User: I have an exonuclease from the TACK group and a 71-residue minibinder to go with it.

Target sequence: MLAVVIHNIYSSVKLVEAVDVYLEFPEVDILVISKAVSSAAQSGVPEAEKKAYLRGRRVLYVPNLEDVVEVLNLDRLYMIVPKRLGKSTFDPEVIRKELVDRRIGLVFTGGDMSFTSAELSLGIPTSLGFNELLPASSLMAISLFLLYPKI

Starting binder: MEEEFTDREIRRLARLFRAFFRAFRDLIDEYPDDPEDIDYARDLFERHFGRQYRRFRRSLRRLRRRRRRRR

Folding the sequences together gives this model.
Amino acid sequence: MLAVVIHNIYSSVKLVEAVDVYLEFPEVDILVISKAVSSAAQSGVPEAEKKAYLRGRRVLYVPNLEDVVEVLNLDRLYMIVPKRLGKSTFDPEVIRKELVDRRIGLVFTGGDMSFTSAELSLGIPTSLGFNELLPASSLMAISLFLLYPKI
Amino acid sequence: MEEEFTDREIRRLARLFRAFFRAFRDLIDEYPDDPEDIDYARDLFERHFGRQYRRFRRSLRRLRRRRRRRR
């Protein structure tokens, strides 16, 4: 089971961009939105839920990142971070193998701020090799194409 | 041998590559002074997606030629 998480998101436009990436990957079982604020909370989450519903896809909102692990019973959480913060490198072959019998989440921060220390303790800080923090939709697109490069 | 994608696959891949190239565009626009990340993104794409992307481009060009030949 593969979940993708958009965490700490402020912009409805940026949230919808990430939802559009999610919708192009039927291999992802659910999109979770955690800690949405501002326009993302007011209009982005309802739009995300509507877009997903019309496509027969799942979207879930939870208030905090720790809720994602509990609600989905995740075995492992990979938090996508800039290179200097990574404890590991994103390895699509390892993750694909784990997905055979494990429940895996990939987390992308939606804001300009990184994860808190408490949030980082929930899983494995994992780098895609970029020095800078890229937008959530960008990191999601790269991660999912690396996992599912065919068709 | 690299076979062409079907018309349905071309449309799906066009959407997927558009989403991916938005990521490249955002990187270039938001971090213009960091050529290392831009160069890394280009290398990553070529290593993992270059063949599939070139195959997609060939399929798209052939689709466009078929539409023009309908007079």

What is the site like?

Model: The target offers a greasy helical patch at Ile142, Phe145 and Leu146, beside Ser137, Ser138 and Ala141. Around it lie a helix bearing Glu17, Val21 and Glu24, the loop from Leu128 to Pro135, and the tail ending at Ile151. The binder faces these with two helices and the loop between them. Every structure here, and every verdict on whether a change helps, hurts or preserves binding, comes from computation rather than measurement.

User: The first step changes the binder by p.Phe5Tyr. What happens?

Model: Phe5, in a loop ahead of the first helix, has no steady target contact. The variant ranks higher and becomes the current lead. Tyr5 has no steady contact either, but hydrogen bonds appear from the binder's Ala23 backbone to target Ser138 and from its Tyr31 to target Glu132. Any benefit seems indirect.

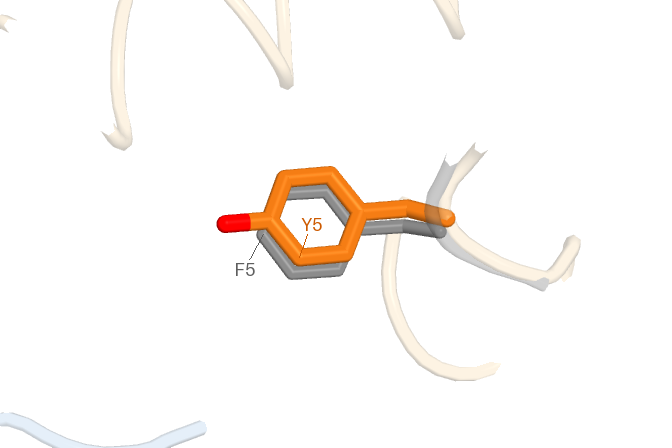
Close-up of p.Phe5Tyr, with the old side chain gray and the new one orange; target residues, blue in these views, are too distant to appear here. In every panel, a dashed line is a polar contact in that particular model; a bond that most other predictions lack is treated as absent in the text.

User: What about p.Arg12Lys, in the first helix?

Model: Arg12 packs against target Glu24, forms a salt bridge with it and hydrogen-bonds to its backbone. Predicted affinity decreases sharply. Lysine keeps only the backbone bond, and the binder's Ala19, Arg22 and Ala23 also lose contacts. Positive charge alone seems insufficient; arginine's broad guanidinium may reach side chain and backbone together.

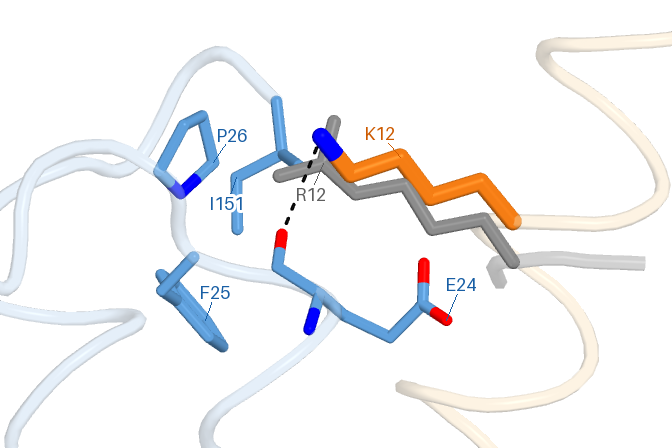
p.Arg12Lys beside target Glu24, Phe25, Pro26 and Ile151.

User: And p.Asp37Asn, in the second helix?

Model: Asp37 rests on target Phe130 and Asn131, hydrogen-bonding to Asn131 and to the backbone there and at Glu132. The change is strongly disfavored by the calculation, which finds no reliable binding arrangement. Asparagine is similar in size but trades an acceptor oxygen for a donor, which may suit the loop's backbone NH groups poorly.

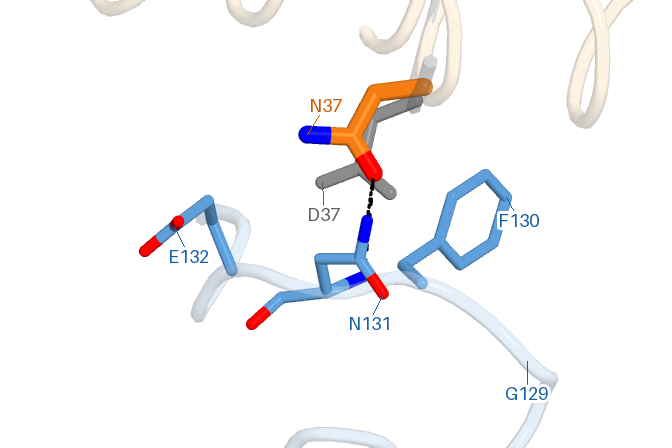
p.Asp37Asn at the target loop from Gly129 to Glu132.

User: How does p.Leu16Ser fare?

Model: Leu16, in the first helix, nestles among target Val21, Glu24, Phe25 and Phe145. Serine comes out far behind in the prediction, and the binder cannot be placed with confidence. A small polar side chain probably leaves this mostly nonpolar pocket unfilled.

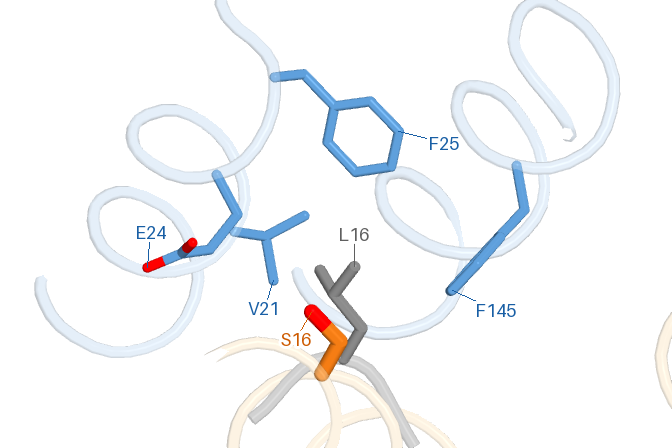
p.Leu16Ser laid onto the earlier pose, among target Val21, Glu24, Phe25 and Phe145.

User: What if p.Arg12His and p.Tyr31Phe come together?

Model: Arg12 holds target Glu24, while Tyr31, in the connecting loop, packs on and hydrogen-bonds to target Glu132. The pair ranks much lower, with no dependable model of the complex. Histidine is shorter than arginine and mostly neutral, and phenylalanine lacks tyrosine's hydroxyl. Either could matter, and this step cannot separate them.

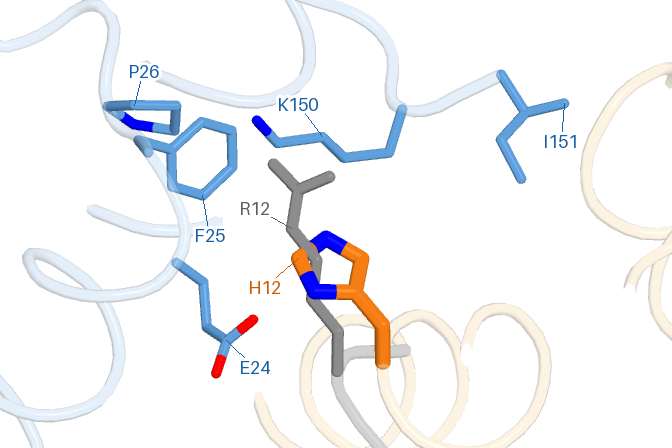
p.Arg12His near target Glu24, Phe25, Lys150 and Ile151.

User: Back at position 16, what does p.Leu16Glu do?

Model: It replaces the leucine lying against target Val21, Glu24, Phe25 and Phe145. Predicted affinity decreases steeply, and the binder's placement is again uncertain. Glutamate would bury a charge next to the target's acidic Glu24. Taken with serine, this suggests the pocket needs hydrophobic bulk.

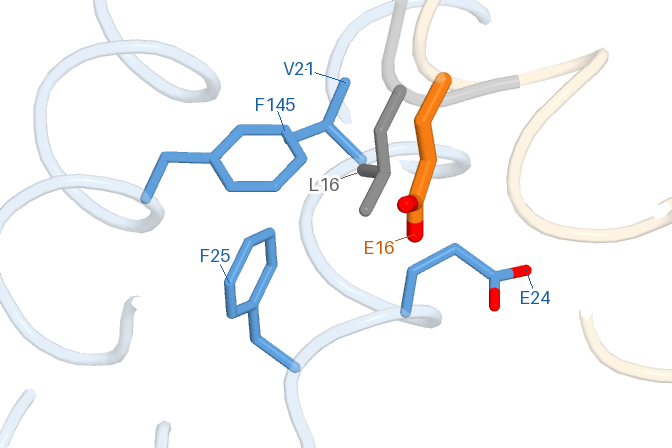
p.Leu16Glu laid onto the earlier pose, with target Val21, Glu24, Phe25 and Phe145.

User: Next is p.Ala23Arg.

Model: Ala23, in the first helix, touches target Leu134, and its backbone bonds to target Ser138. Arginine ranks far lower and yields no convincing complex. The helix approaches the target closely here, so a long side chain probably has no room.

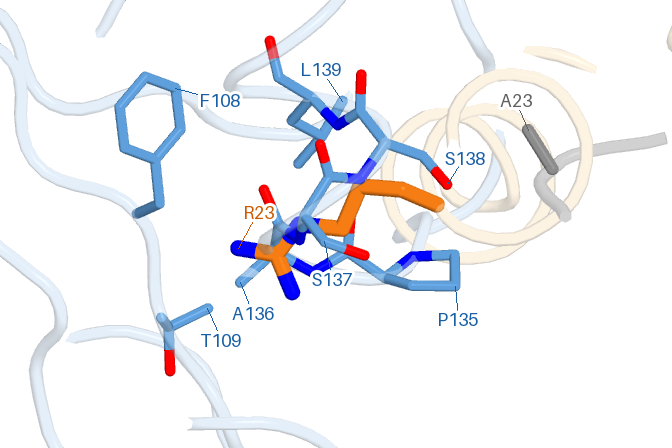
p.Ala23Arg laid onto the earlier pose, near target Phe108, Thr109 and Pro135 through Leu139.

User: And p.Ala23Lys?

Model: The same alanine is replaced, next to target Leu134 and Ser138. The calculation heavily disfavors this too, and settles on no trustworthy pose. Crowding fits both results, although both replacements are positive, so charge may contribute.

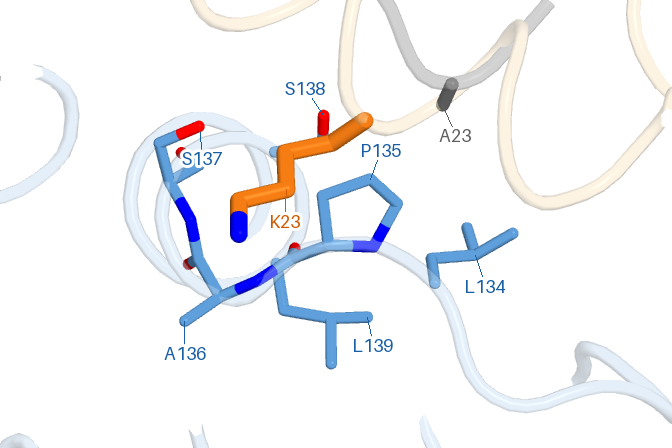
p.Ala23Lys laid onto the earlier pose, against target Leu134 through Leu139.

User: What comes of p.Asp37His?

Model: Asp37 is the residue packed on target Phe130 and bonded to Asn131 and Glu132. Histidine comes out well behind in the prediction, a large drop with no firm docking position. Like asparagine, it lacks the compact carboxylate that this loop appears to prefer.

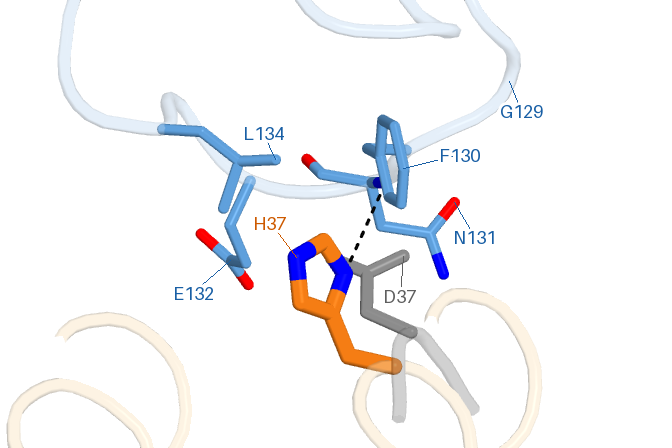
p.Asp37His with target Gly129 through Glu132 and Leu134.

User: How about p.Leu13Ile?

Model: Leu13, in the first helix, lies against target Phe145 and Ile151. The variant ranks lower. Ile13 keeps Ile151 but loses Phe145, and the hydrogen bonds from binder Ala23 and Tyr31 disappear. Branching closer to the backbone may spoil the reach toward the aromatic ring.

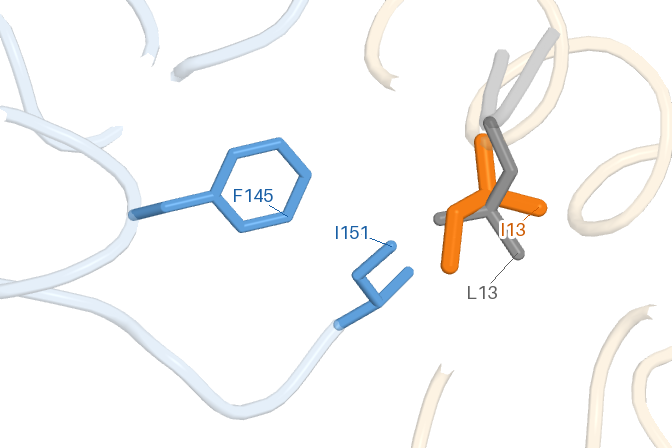
p.Leu13Ile beside target Phe145 and Ile151.

User: What does p.Ala19Ser do?

Model: Ala19 sits in the first helix with its backbone hydrogen-bonded to target Ser138. Predicted affinity decreases greatly. Ser19 only grazes target Val21, Ser138 and Ala141. Binder Ala23 loses its bond to Ser138 as well, and binder Arg22 lets go of target Glu17. Even an added hydroxyl may disturb so close an approach.

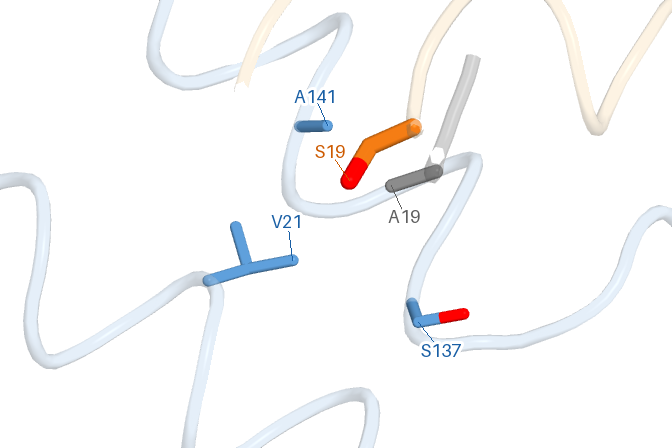
p.Ala19Ser near target Val21, Ser137 and Ala141.

User: And its neighbor, with p.Phe20Ile?

Model: Phe20 packs against target Ile142. The change is favored by the calculation and joins Tyr5 in the current lead. Ile20 touches both Ile142 and Phe145 of the target, and binder Phe49 now reaches Ile142 too. A smaller hydrophobic side chain may let both helices settle onto the patch.

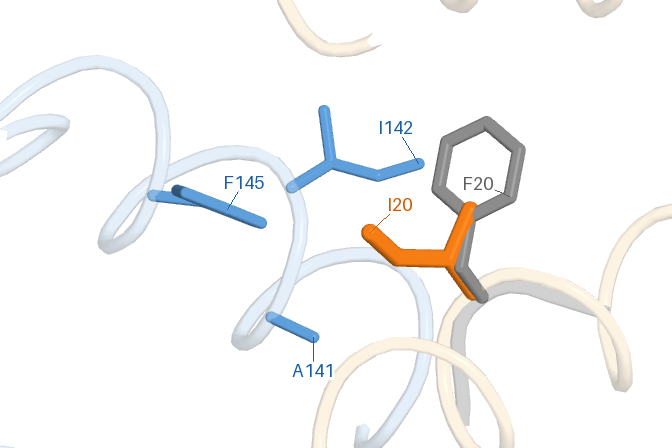
p.Phe20Ile facing target Ala141, Ile142 and Phe145.

User: The next step combines p.His48Met and p.Phe49Val.

Model: Both are in the second helix, where His48 touches target Leu146 and Phe49 covers Ile142, Phe145 and Leu146. Together they rank much lower. The binder shifts: Met48 takes over that patch, while Val49 has no steady contact. Binder Arg12 loses its packing and backbone bond at target Glu24, and binder Arg15 nears the like-charged target Arg55. The shift may be the cost, but this step cannot assign it to either change.

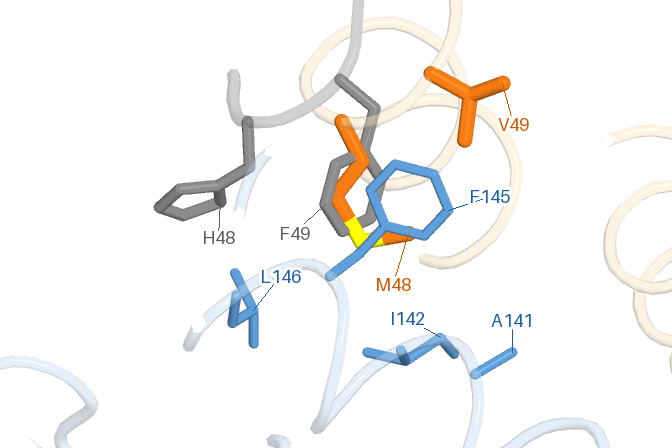
p.His48Met and p.Phe49Val by target Ala141, Ile142, Phe145 and Leu146.

User: What about p.Glu9Gln?

Model: Glu9, early in the first helix, just brushes target Ile151. Glutamine comes out ahead in the prediction and is carried into the current lead. It packs on Ile151 and hydrogen-bonds to its backbone, although a contact that binder Tyr5 had by now made there is lost. The neutral amide can donate a bond that glutamate cannot, and may avoid repulsion from the chain's terminal carboxylate.

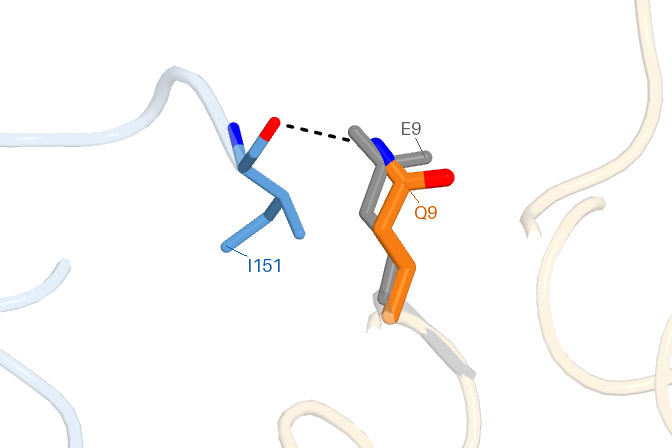
p.Glu9Gln next to target Ile151.

User: How does p.Arg22Asn turn out?

Model: Arg22, in the first helix, packs on target Glu17 and Pro135, makes a salt bridge with Glu17 and hydrogen-bonds to Ser137. Predicted affinity decreases. Asn22 merely skims target Ser138, presumably lacking the length and charge to engage Glu17.

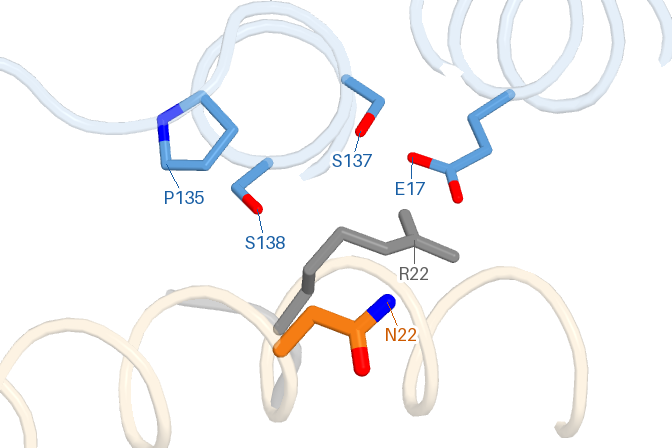
p.Arg22Asn with target Glu17, Pro135, Ser137 and Ser138.

User: And p.Asp26Ala with p.Pro35Gln?

Model: Asp26, in the first helix, rests on target Pro135; Pro35, at the start of the second, has no steady contact. The pair ranks higher, and the current lead takes both. Ala26 still touches Pro135, and Gln35 stays clear of the target. Binder Leu27 and Asp34 now pack on target Glu132, and Asp34 bonds to Asn131, while binder Ala41 leaves target Phe130. Shedding a charge beside proline or relaxing the helix start could each help, but neither is tested alone.

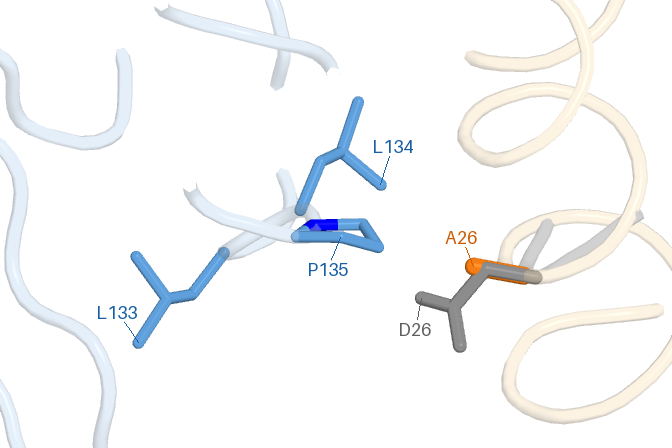
p.Asp26Ala beside target Leu133, Leu134 and Pro135.

User: What happens with p.Arg22His?

Model: Arg22 still pairs with target Glu17 and bonds to Ser137. Histidine is disfavored by the calculation. It packs on target Pro135 but makes neither polar link. As with asparagine, a shorter, largely uncharged side chain seems unable to stand in.

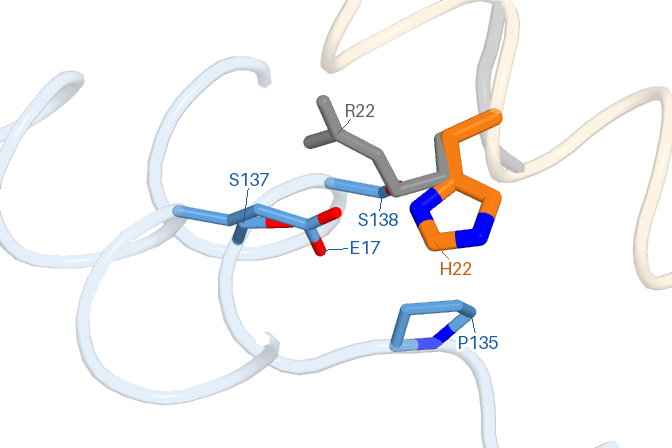
p.Arg22His among target Glu17, Pro135, Ser137 and Ser138.

User: What about p.Tyr31Glu?

Model: In the current lead, Tyr31 leans on target Glu132. The variant ranks far lower. Glu31 makes no lasting contact, and binder Phe49 loses target Ile142, although binder Asp37 gains a bond to target Asn131. The change removes a ring and puts another acid near Glu132, so lost packing and repulsion are both plausible.

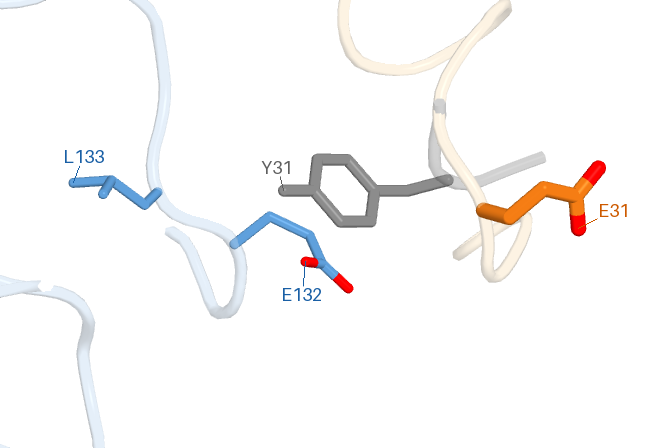
p.Tyr31Glu near target Glu132 and Leu133.

User: And p.Phe49Val by itself?

Model: Phe49 covers target Ile142, Phe145 and Leu146. The prediction comes out about level, and the current lead keeps phenylalanine. The binder shifts so that Val49 meets target Phe145, Pro149 and Ile151. Binder Tyr5 and Leu16 gain contacts with Ile151 while Gln9 and Arg12 lose packing, so the exchanges may cancel. This points to Met48, or the combination, in the earlier paired step, though the lead has changed since.

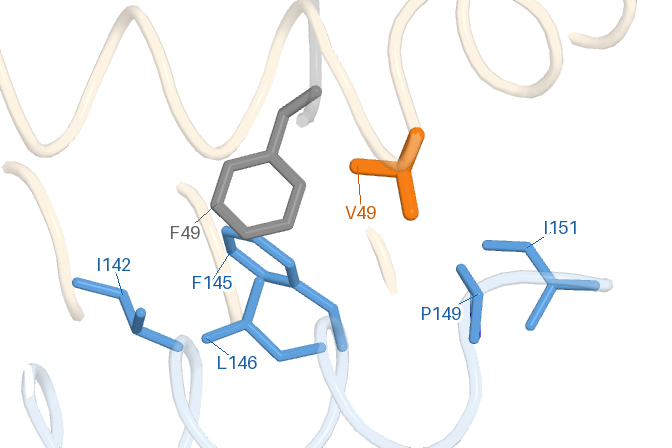
p.Phe49Val with target Ile142, Phe145, Leu146, Pro149 and Ile151.

User: Which design is best overall?

Model: The one carrying p.Phe5Tyr, p.Glu9Gln, p.Phe20Ile, p.Asp26Ala and p.Pro35Gln. It ranks far higher than the start, and its interface is modelled with confidence.

Final binder: MEEEYTDRQIRRLARLFRAIFRAFRALIDEYPDDQEDIDYARDLFERHFGRQYRRFRRSLRRLRRRRRRRR

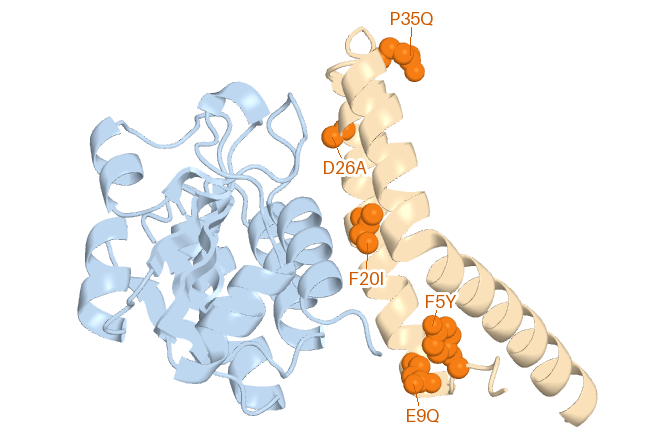
The final complex, with the target pale blue, the binder pale orange and the side chains that differ from the start as orange spheres.

User: So what does this target want from a binder?

Model: The predictions favor a fitted hydrophobic center. Binder Leu16 fills the pocket by target Phe25, where serine and glutamate fare badly. Around target Phe145, leucine is preferred to isoleucine at binder position 13, and isoleucine to phenylalanine at 20. Position 49 accepts phenylalanine or valine, with different poses. Where the first helix passes target Ser138, the calculation favors alanine at 19 and 23.

Around that center, it favors specific polar partners: binder Arg12 for target Glu24, Arg22 for Glu17, Asp37 for the backbone at Asn131 and Glu132, and neutral Gln9 for Ile151. Binder Tyr31 supplies a ring against target Glu132. Tyr5 and the Ala26 and Gln35 pair are also favored, for less certain reasons.

The changes to avoid, by these predictions, are polar side chains at 16, larger ones at 19 or 23, an acid at 31, and near substitutes such as lysine for Arg12 or asparagine for Asp37, which look conservative but seem to miss the required bonding.